# Residue replacements in a minibinder for a GCN5-related N-acetyltransferase

The target was a GCN5-related N-acetyltransferase from Thermotogae.

Target sequence: MKQDESRGGENRLLESQRLVLREYGKQDIPTVWEYWNDPDVKRCLMRDVPFPIRKEDEKKWYQELGEKGYRYNFAIERKQDRKYIGGCAILDLSWSNRYGTIAIFLGRDYWSKGYGSEAVKILSRFMFKEMALNRVELVVLAFNRRAIRAYEKAGFVLEGISRDRVFRDGKYCNQYYMSILSNEFSL

Starting binder sequence: SEPDEIIEMVKEMMKNEDFRKFFGLDDDDDPEMKFMLSWFLSIVPSALKNAGLKKDLTNRELMRLLS

Backbone model:
């Protein structure tokens, strides 16, 4: 019987053929900034969160982030060369209703290689199998056709559209809501 | 220590003018920037724990360390 060599929180549910989801390390932090500072990456990152506009509410909002925290925040690592290629997280979680909201980003060099769909499948499998959730959901900007296709390949389906929800690059853009249910997930 | 190194690195990043503009740290009222800041700040506790910090930090505790 082979010994389990898992350490640092890695396990078979947090990996695929090419990728592993792992905890962040010191060296990843500057790279997150580098990836996010790319305008094409930034403009694709989106969460529909109504924030208070008043300045006094802004300080309270920062202080309360710790109360809601992103408990499941993973570095996406390519197995072949151990390269950090992006990140993913469970942004919102309802234990009583058994659903979670996710987000993902990849560094621009890793787009269009199937990594996005692969990473989303890993995270969804973990959420269904380890966390016993019934539903995984996300939001995505309608112009982000690449991400939408990656989610469709992972089994997500469109549920709705918030029209003109986001102002980006001088125009109003639609926001898509997509989800997958546990009985629809095949891996 | 490596946790101290991470804190100092992030503090230095937060002084950067482009970083501050990106995350709205100078009173930019862009909700998208606040979302991105929230996500970025949640990465730092994970890295601190990996570096040997024994307790889970809340974002509130992290903000105190970075201030």
């Amino acid at each position: 019987m082979k010994q389990d060599e898992s350490r640092g929180g890695e396990n078979r549910l947090l990996e695929s053929q090419r990728l592993v989801l792992r905890e962040y390390g010191k060296q990843d932090i500057p790279t997150v900034w580098e990836y996010w500072n790319d305008p094409d990456v930034k403009r694709c990152l989106m969460r529909d969160v109504p924030f208070p506009i008043r300045k006094e509410d802004e300080k309270k909002w920062y202080q309360e982030l710790g109360e809601k925290g992103y408990r499941y925040n993973f570095a996406i690592e390519r197995k072949q060369d151990r390269k950090y290629i992006g990140g993913c997280a469970i942004l919102d979680l309802s234990w009583s209703n058994r659903y979670g909201t996710i987000a993902i980003f990849l560094g621009r060099d890793y787009w269009s290689k199937g990594y996005g769909s692969e990473a989303v499948k890993i995270l969804s499998r973990f959420m269904f199998k380890e966390m016993a959730l019934n539903r995984v959901e996300l939001v995505v900007l309608a112009f982000n056709r690449r991400a939408i296709r990656a989610y469709e390949k992972a089994g997500f389906v469109l549920e709705g559209i918030s029209r003109d929800r986001v102002f980006r690059d001088g125009k109003y853009c639609n926001q898509y809501y997509m989800s997958i249910l546990s009985n629809e997930f095949s891996l | 220590s490596e946790p101290d190194e991470i804190i100092e690195m992030v503090k230095e990043m937060m002084k950067n003018e482009d970083f501050r503009k990106f995350f709205g740290l100078d009173d930019d009222d862009d909700p998208e920037m606040k979302f991105m800041l929230s996500w970025f700040l949640s990465i730092v506790p994970s890295a601190l724990k990996n570096a040997g910090l024994k307790k889970d930090l809340t974002n509130r505790e992290l903000m105190r360390l970075l201030s």

Every statement about binding rests on a prediction, with structures and outcomes alike computed rather than measured.

1. The first mutant combined V10R, K34A and F35Y. In the starting binder, V10 had touched target I29, K34 target F51, and F35 target M46, R47 and L91. Predicted binding after these replacements deteriorated sharply. The mutant could not be placed reliably on the target. A charge beside nonpolar target I29 may have been costly, but no replacement was tested alone.

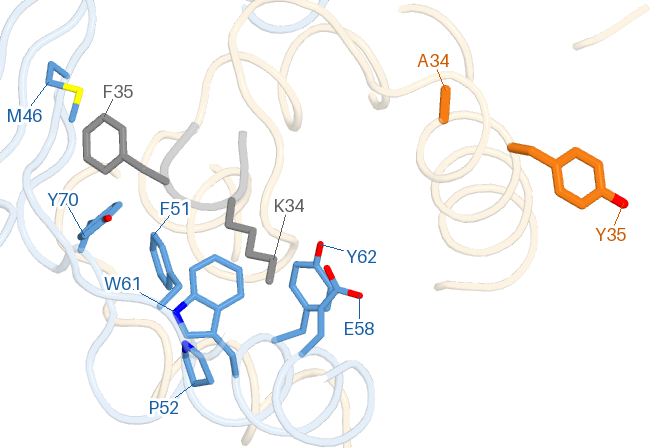
Binder F35Y and K34A overlaid on the earlier pose near target M46 and F51, with old side chains gray, new ones orange and target residues blue. Here and below, any dashes link polar atoms that lie close in one sampled model; some don't hold up in repeat predictions, and the text doesn't count them.

2. M13G removed a binder side chain that had rested against target I29 and W33. With this modification, predicted affinity fell steeply. No dependable complex emerged. Glycine probably left the nonpolar patch uncovered and may also have loosened the binder's first helix.

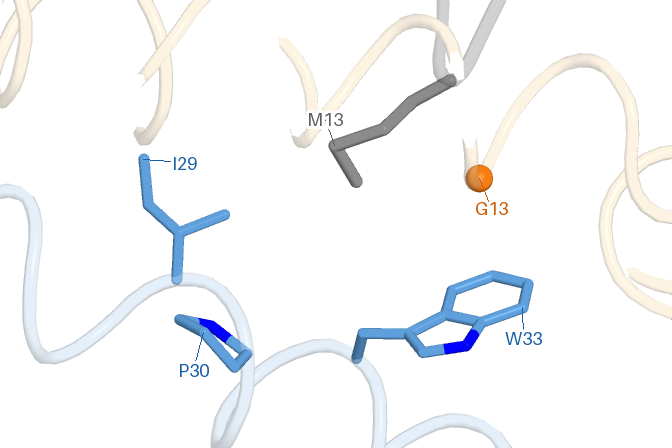
Binder M13G beside target I29, P30 and W33.

3. L37Q and F40L altered the binder's third helix, where L37 had made no lasting contact and F40 had met target I29, V32 and W36. This sequence was predicted to bind far more loosely. Its position on the target was uncertain. Leucine may have underfilled the space left by the ring, although L37Q could have contributed.

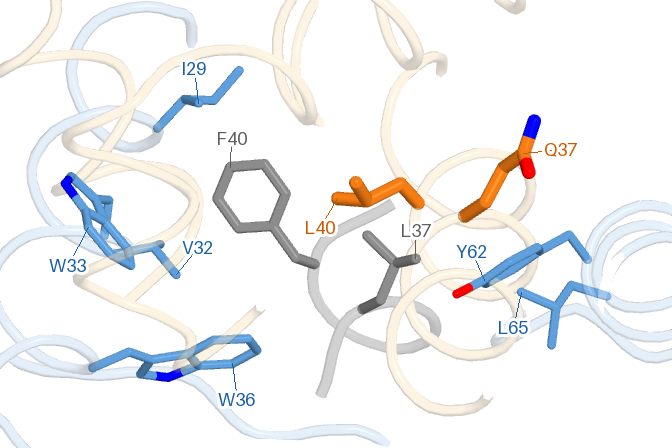
Binder F40L and L37Q overlaid on the earlier pose, with target I29, V32, W36 and Y62.

4. The next mutant carried F22Q, D27E and T58S. Binder F22 had lain against target W33, W36 and K42, whereas D27 had no regular partner and T58 only grazed target G66. Modelled binding after the replacements deteriorated. No binding arrangement was well defined. The loss of an aromatic ring beside the target's tryptophans was a plausible cause, though not an isolated one.

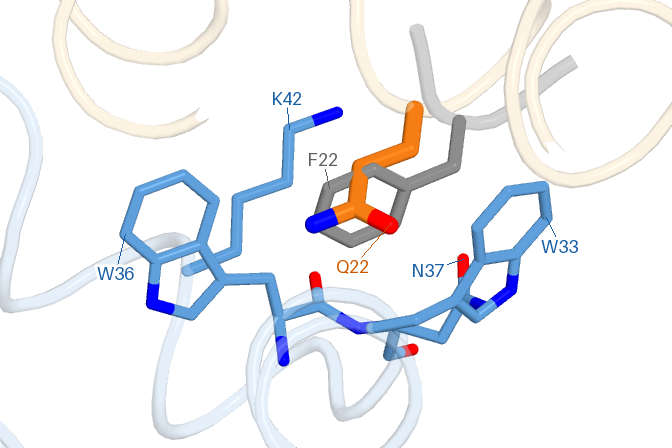
Binder F22Q among target W33, W36, N37 and K42.

5. M36N, A47M and N59E were made together. Binder M36 had contacted target W36 and L45, A47 target Y24, G25 and I29, and N59 target L65 and G66. The computed affinity of the modified binder fell greatly. Its contacts could not be assigned. A polar group at position 36 or crowding at position 47 might have been responsible, as might the new charge.

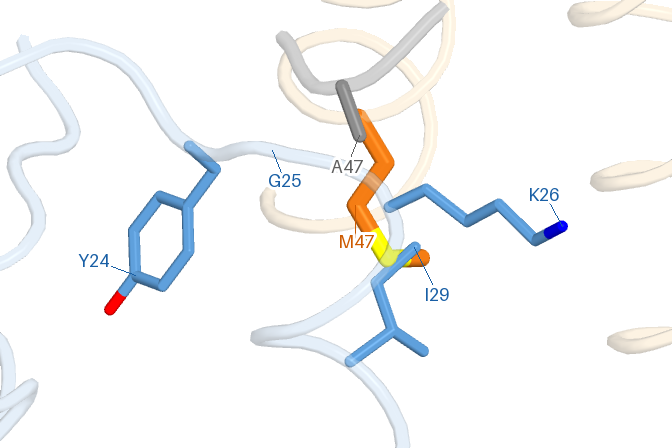
Binder A47M overlaid on the earlier pose near target Y24, G25, K26 and I29.

6. F22Y, P31F and K34H changed the binder's second helix and the following loop. F22 had adjoined target W33, W36 and K42, P31 had brushed target V49, and K34 had touched target F51. The resulting sequence was expected to bind much more loosely. With no trustworthy model of the complex, the added hydroxyl could not be judged apart from the loop changes.

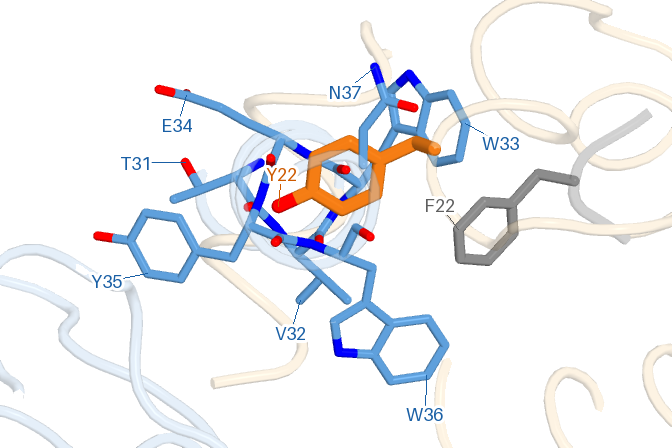
Binder F22Y overlaid on the earlier pose near target W33, W36 and N37.

7. M9L and E32V replaced a binder methionine that had touched target I29 and P30 and a glutamate that had formed a salt bridge with target R168. Predicted binding improved, and this mutant succeeded the starting binder as the best design so far. L9 retained the contact with target P30, while binder V32 and M33 both met target M46, and binder F35 lost target R47. Nonpolar contact around M46 may have outweighed the salt bridge, but neither replacement could be credited separately.

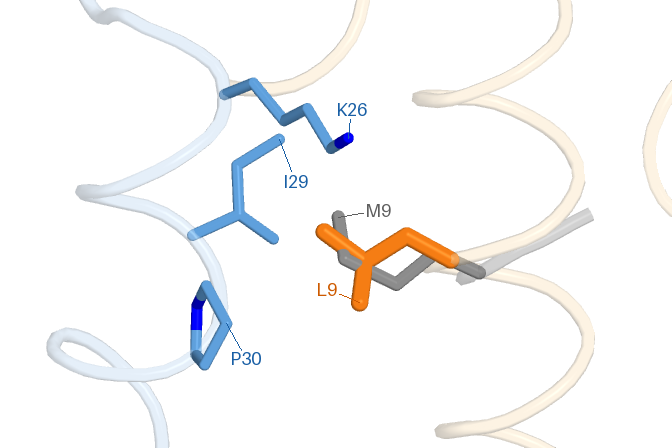
Binder M9L beside target K26, I29 and P30.

8. D18P, D30E and M33Y were added to that design. Binder D18 had touched target W33, and M33 had leaned on target M46, which D30 scarcely reached. With these modifications, expected affinity fell markedly. The binder found no convincing placement. Proline may have disturbed its second helix, or tyrosine may have fitted poorly against target M46.

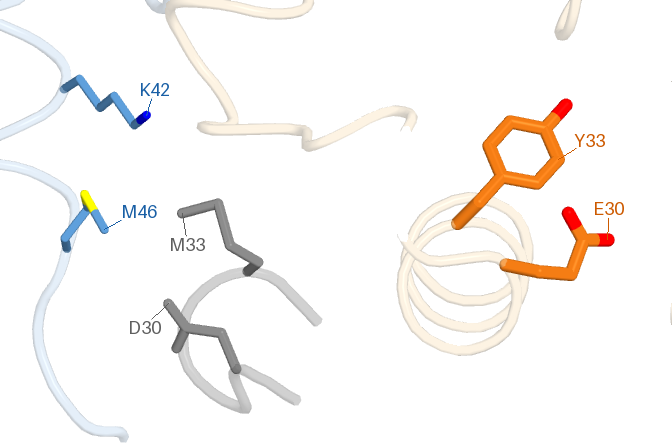
Binder D30E and M33Y overlaid on the earlier pose near target K42 and M46.

9. K49H changed a residue of the binder's third helix that had lacked a consistent target contact. The sequence containing it was predicted to bind more tightly and became the best design so far, retaining M9L and E32V. H49 formed a hydrogen bond with target E23, and binder W39 gained contact with target L45. The shorter, less flexible histidine probably presented its donor to the carboxylate more steadily than lysine had.

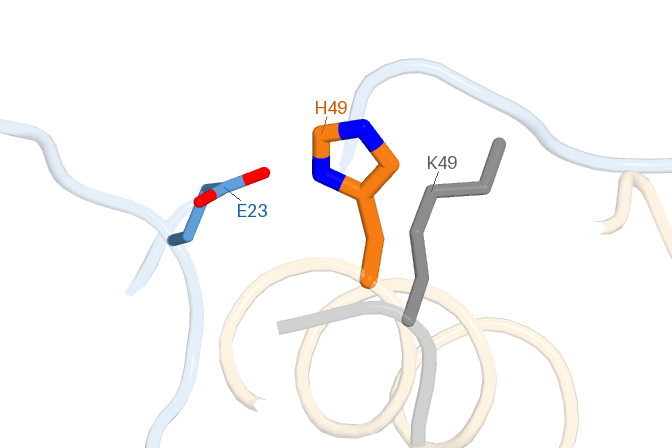
Binder K49H beside target E23.

10. S46Y replaced a binder serine that had nestled against target Y24 and hydrogen-bonded to its backbone. Computed binding after this replacement deteriorated severely. Y46 lay against target Y70 instead, and the binder shifted, separating M13 from target W33, V32 from target M46 and F35 from target L91. The ring was apparently too large for a site suited to a short hydrogen-bonding group.

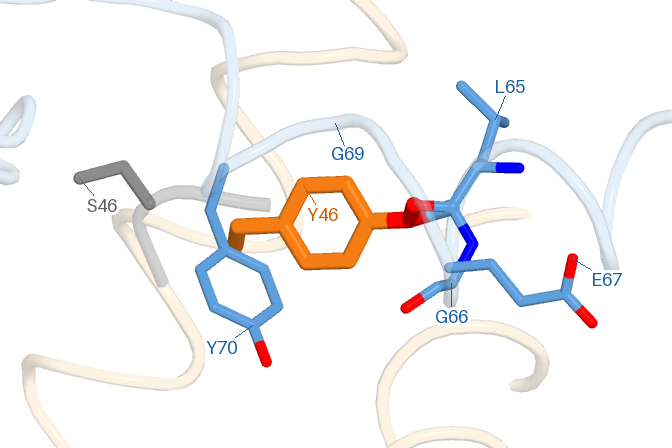
Binder S46Y near target L65, G66 and Y70, with the old binder overlaid on the new pose.

11. S42Q lengthened a binder side chain that had hydrogen-bonded to target N73. Through this change, predicted affinity fell substantially. Q42 kept the bond and also reached target L65 and G69, but the binder moved. Its W39 exchanged target L91 for C88, while K34 gained target F51 and M36 gained target K42. The added contacts did not explain the loss; the longer side chain may have displaced the helix from a better seat.

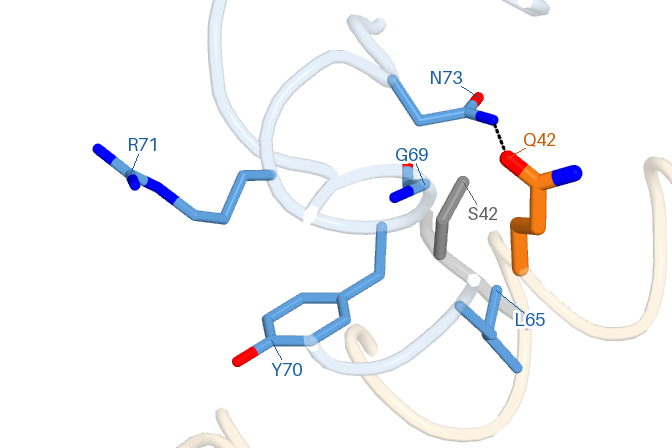
Binder S42Q among target L65, G69, Y70 and N73.

12. F19I replaced a ring in the binder's second helix that had rested on target W33. The mutant was predicted to bind far more loosely. No reliable complex was obtained. Isoleucine is also hydrophobic, so the result suggested a need for the size or flat face of phenylalanine against the indole.

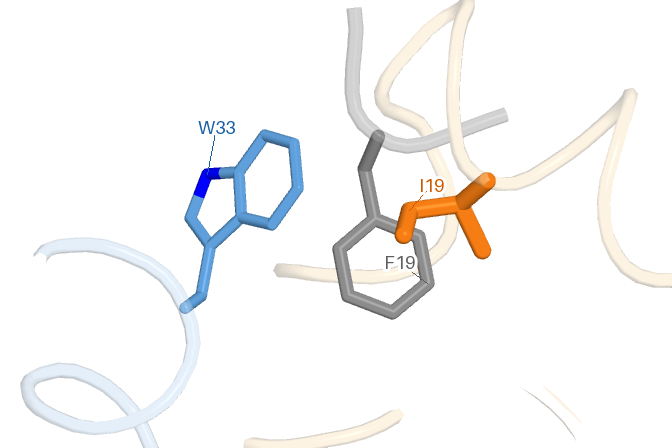
Binder F19I overlaid on the earlier pose beside target W33.

13. S42N was paired with L57M. Binder S42 had bonded to target N73, and L57 had only skimmed target K68, G69 and Y70. Modelled binding after the pair deteriorated greatly. The interface was left unresolved. Together with S42Q, this suggested that position 42 suited serine better than a larger amide, although L57M remained a possible cause.

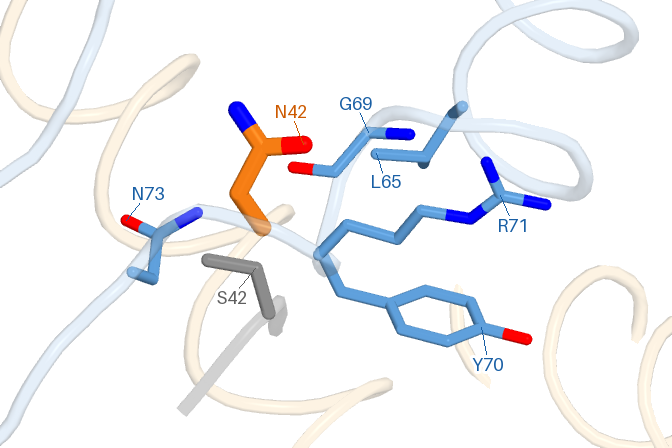
Binder S42N near target L65, Y70 and N73.

14. L9Y and F19M altered binder residues that had touched target P30 and W33, respectively. The expected affinity of the modified binder fell sharply. Its orientation could not be established. Removal of the ring at position 19 echoed F19I, but the bulk of tyrosine at position 9 may also have mattered.

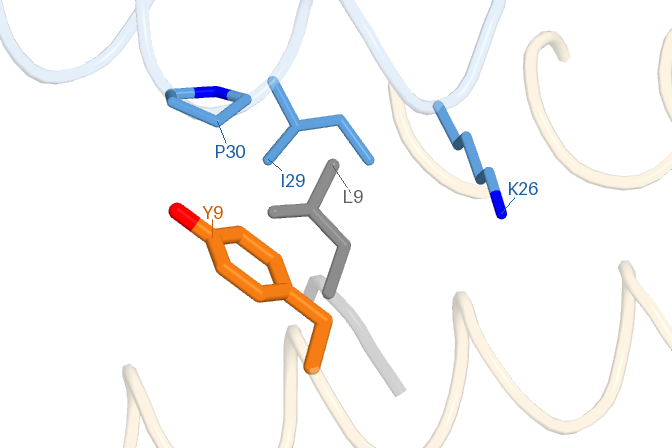
Binder L9Y beside target K26, I29 and P30.

15. F19L came with D29F. Binder F19 had contacted target W33, and the backbone of D29 had hydrogen-bonded to target Y62. This sequence bound much more loosely in the prediction. It yielded no credible arrangement. Failure with another nonaromatic residue supported a preference for phenylalanine at position 19, although D29F might have disrupted the loop.

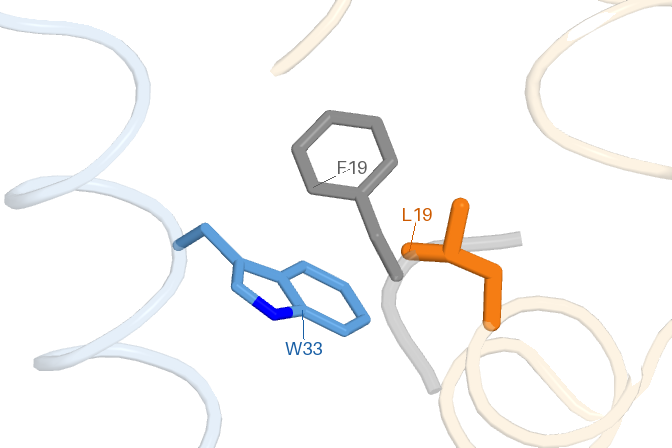
Binder F19L beside target W33.

16. L9D put a carboxylate where the binder's leucine had lain against target P30. Predicted binding after the replacement deteriorated steeply. D9 lost that contact and only brushed target K26. New contacts from binder F35 to target R47, S38 to target W61 and N59 to the backbone of target Y62 did not compensate. The nonpolar proline ring probably needed a hydrophobic partner such as leucine or methionine.

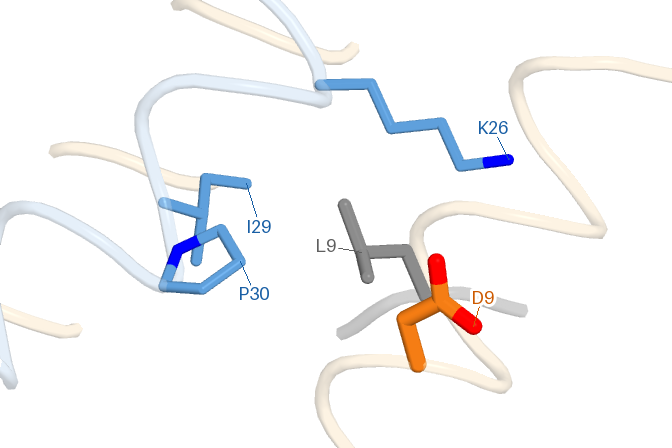
Binder L9D beside target K26, I29 and P30.

17. D18K, P45K and S46N were introduced together. Binder D18 had lightly touched target W33, P45 had grazed target Y70, and S46 had bonded to the backbone of target Y24. Through these replacements predicted affinity rose, and the mutant became the best design so far. N46 hydrogen-bonded to the backbone of target Y24, Y70 and N73. K45 lay along target G66 and Y70, bonding to the G66 backbone, and K18 rested on target W33. The binder shifted, and its F35 gained target M46, R47 and W61, while V32 lost target M46, W39 lost target L45 and H49 lost its bond to target E23. An amide that both donates and accepts hydrogen bonds probably suited the exposed backbone, and removing proline may have relaxed the helix, but the contributions were not separated.

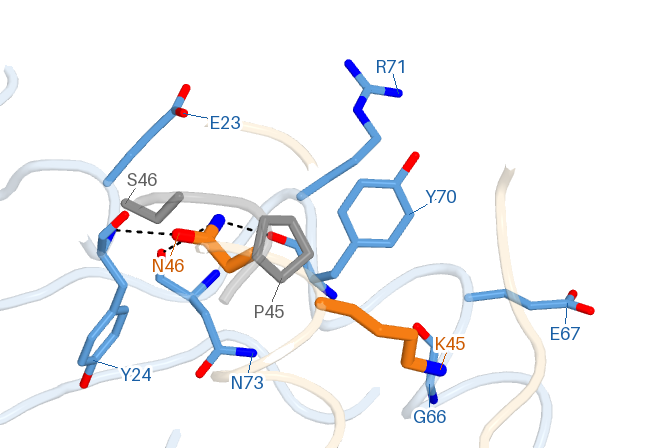
Binder S46N and P45K among target Y24, G66, Y70 and N73.

18. F40I, N46I and A47K changed one face of the binder's third helix. F40 had touched target I29, V32 and W36, N46 had bonded to target Y24, Y70 and N73, and A47 had abutted target Y24, G25 and I29. The sequence containing them was predicted to bind far more loosely. It had no dependable position on the target. Lost side-chain hydrogen bonds, the missing ring and crowding by lysine were all possible reasons.

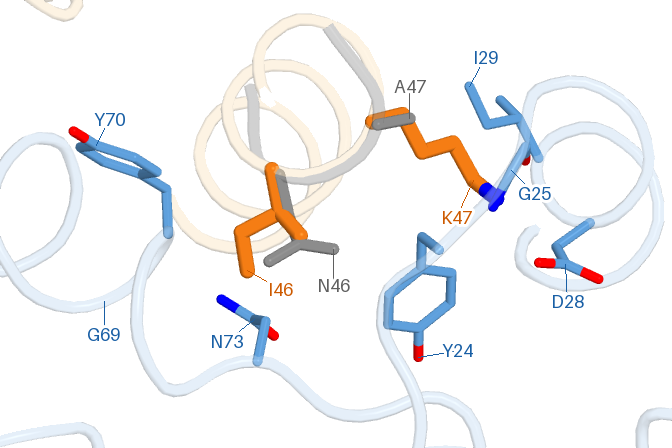
Binder N46I and A47K overlaid on the earlier pose near target Y24, I29, Y70 and N73.

The best design overall was mutant 17, which carried M9L, D18K, E32V, P45K, S46N and K49H. Its interface was modelled with confidence, and its predicted binding was far better than that of the starting binder.

Final binder sequence: SEPDEIIELVKEMMKNEKFRKFFGLDDDDDPVMKFMLSWFLSIVKNALHNAGLKKDLTNRELMRLLS

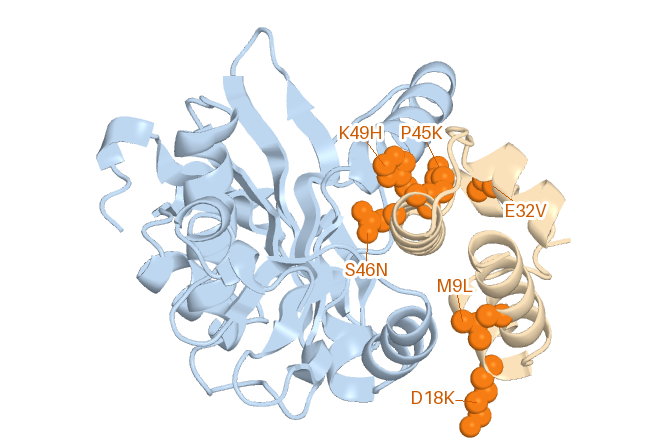
The final complex, with the target pale blue, the binder pale orange and side chains that differ from the start as orange spheres.

The predictions favored a hydrophobic, largely aromatic core. Binder F19, F22, F23, M36, F40 and I43 covered the target surface around W33 and W36, while W39 reached target A89, L91, A103 and F105, and F35 lay among target M46, R47 and W61. Single replacements supported phenylalanine at binder position 19 and nonpolar side chains at positions 9 and 13, facing target I29 and P30. The case for the other core residues rested on contacts or combined replacements.

Beside this core, the predictions favored short polar side chains: serine at binder position 42 for target N73, and asparagine at position 46, in company with K18 and K45, for the target backbone. They disfavored glycine at position 13, aspartate at 9, isoleucine at 19, glutamine at 42 and tyrosine at 46. Less certainly, they argued against enlarging binder A47 or removing the rings of F22 and F40.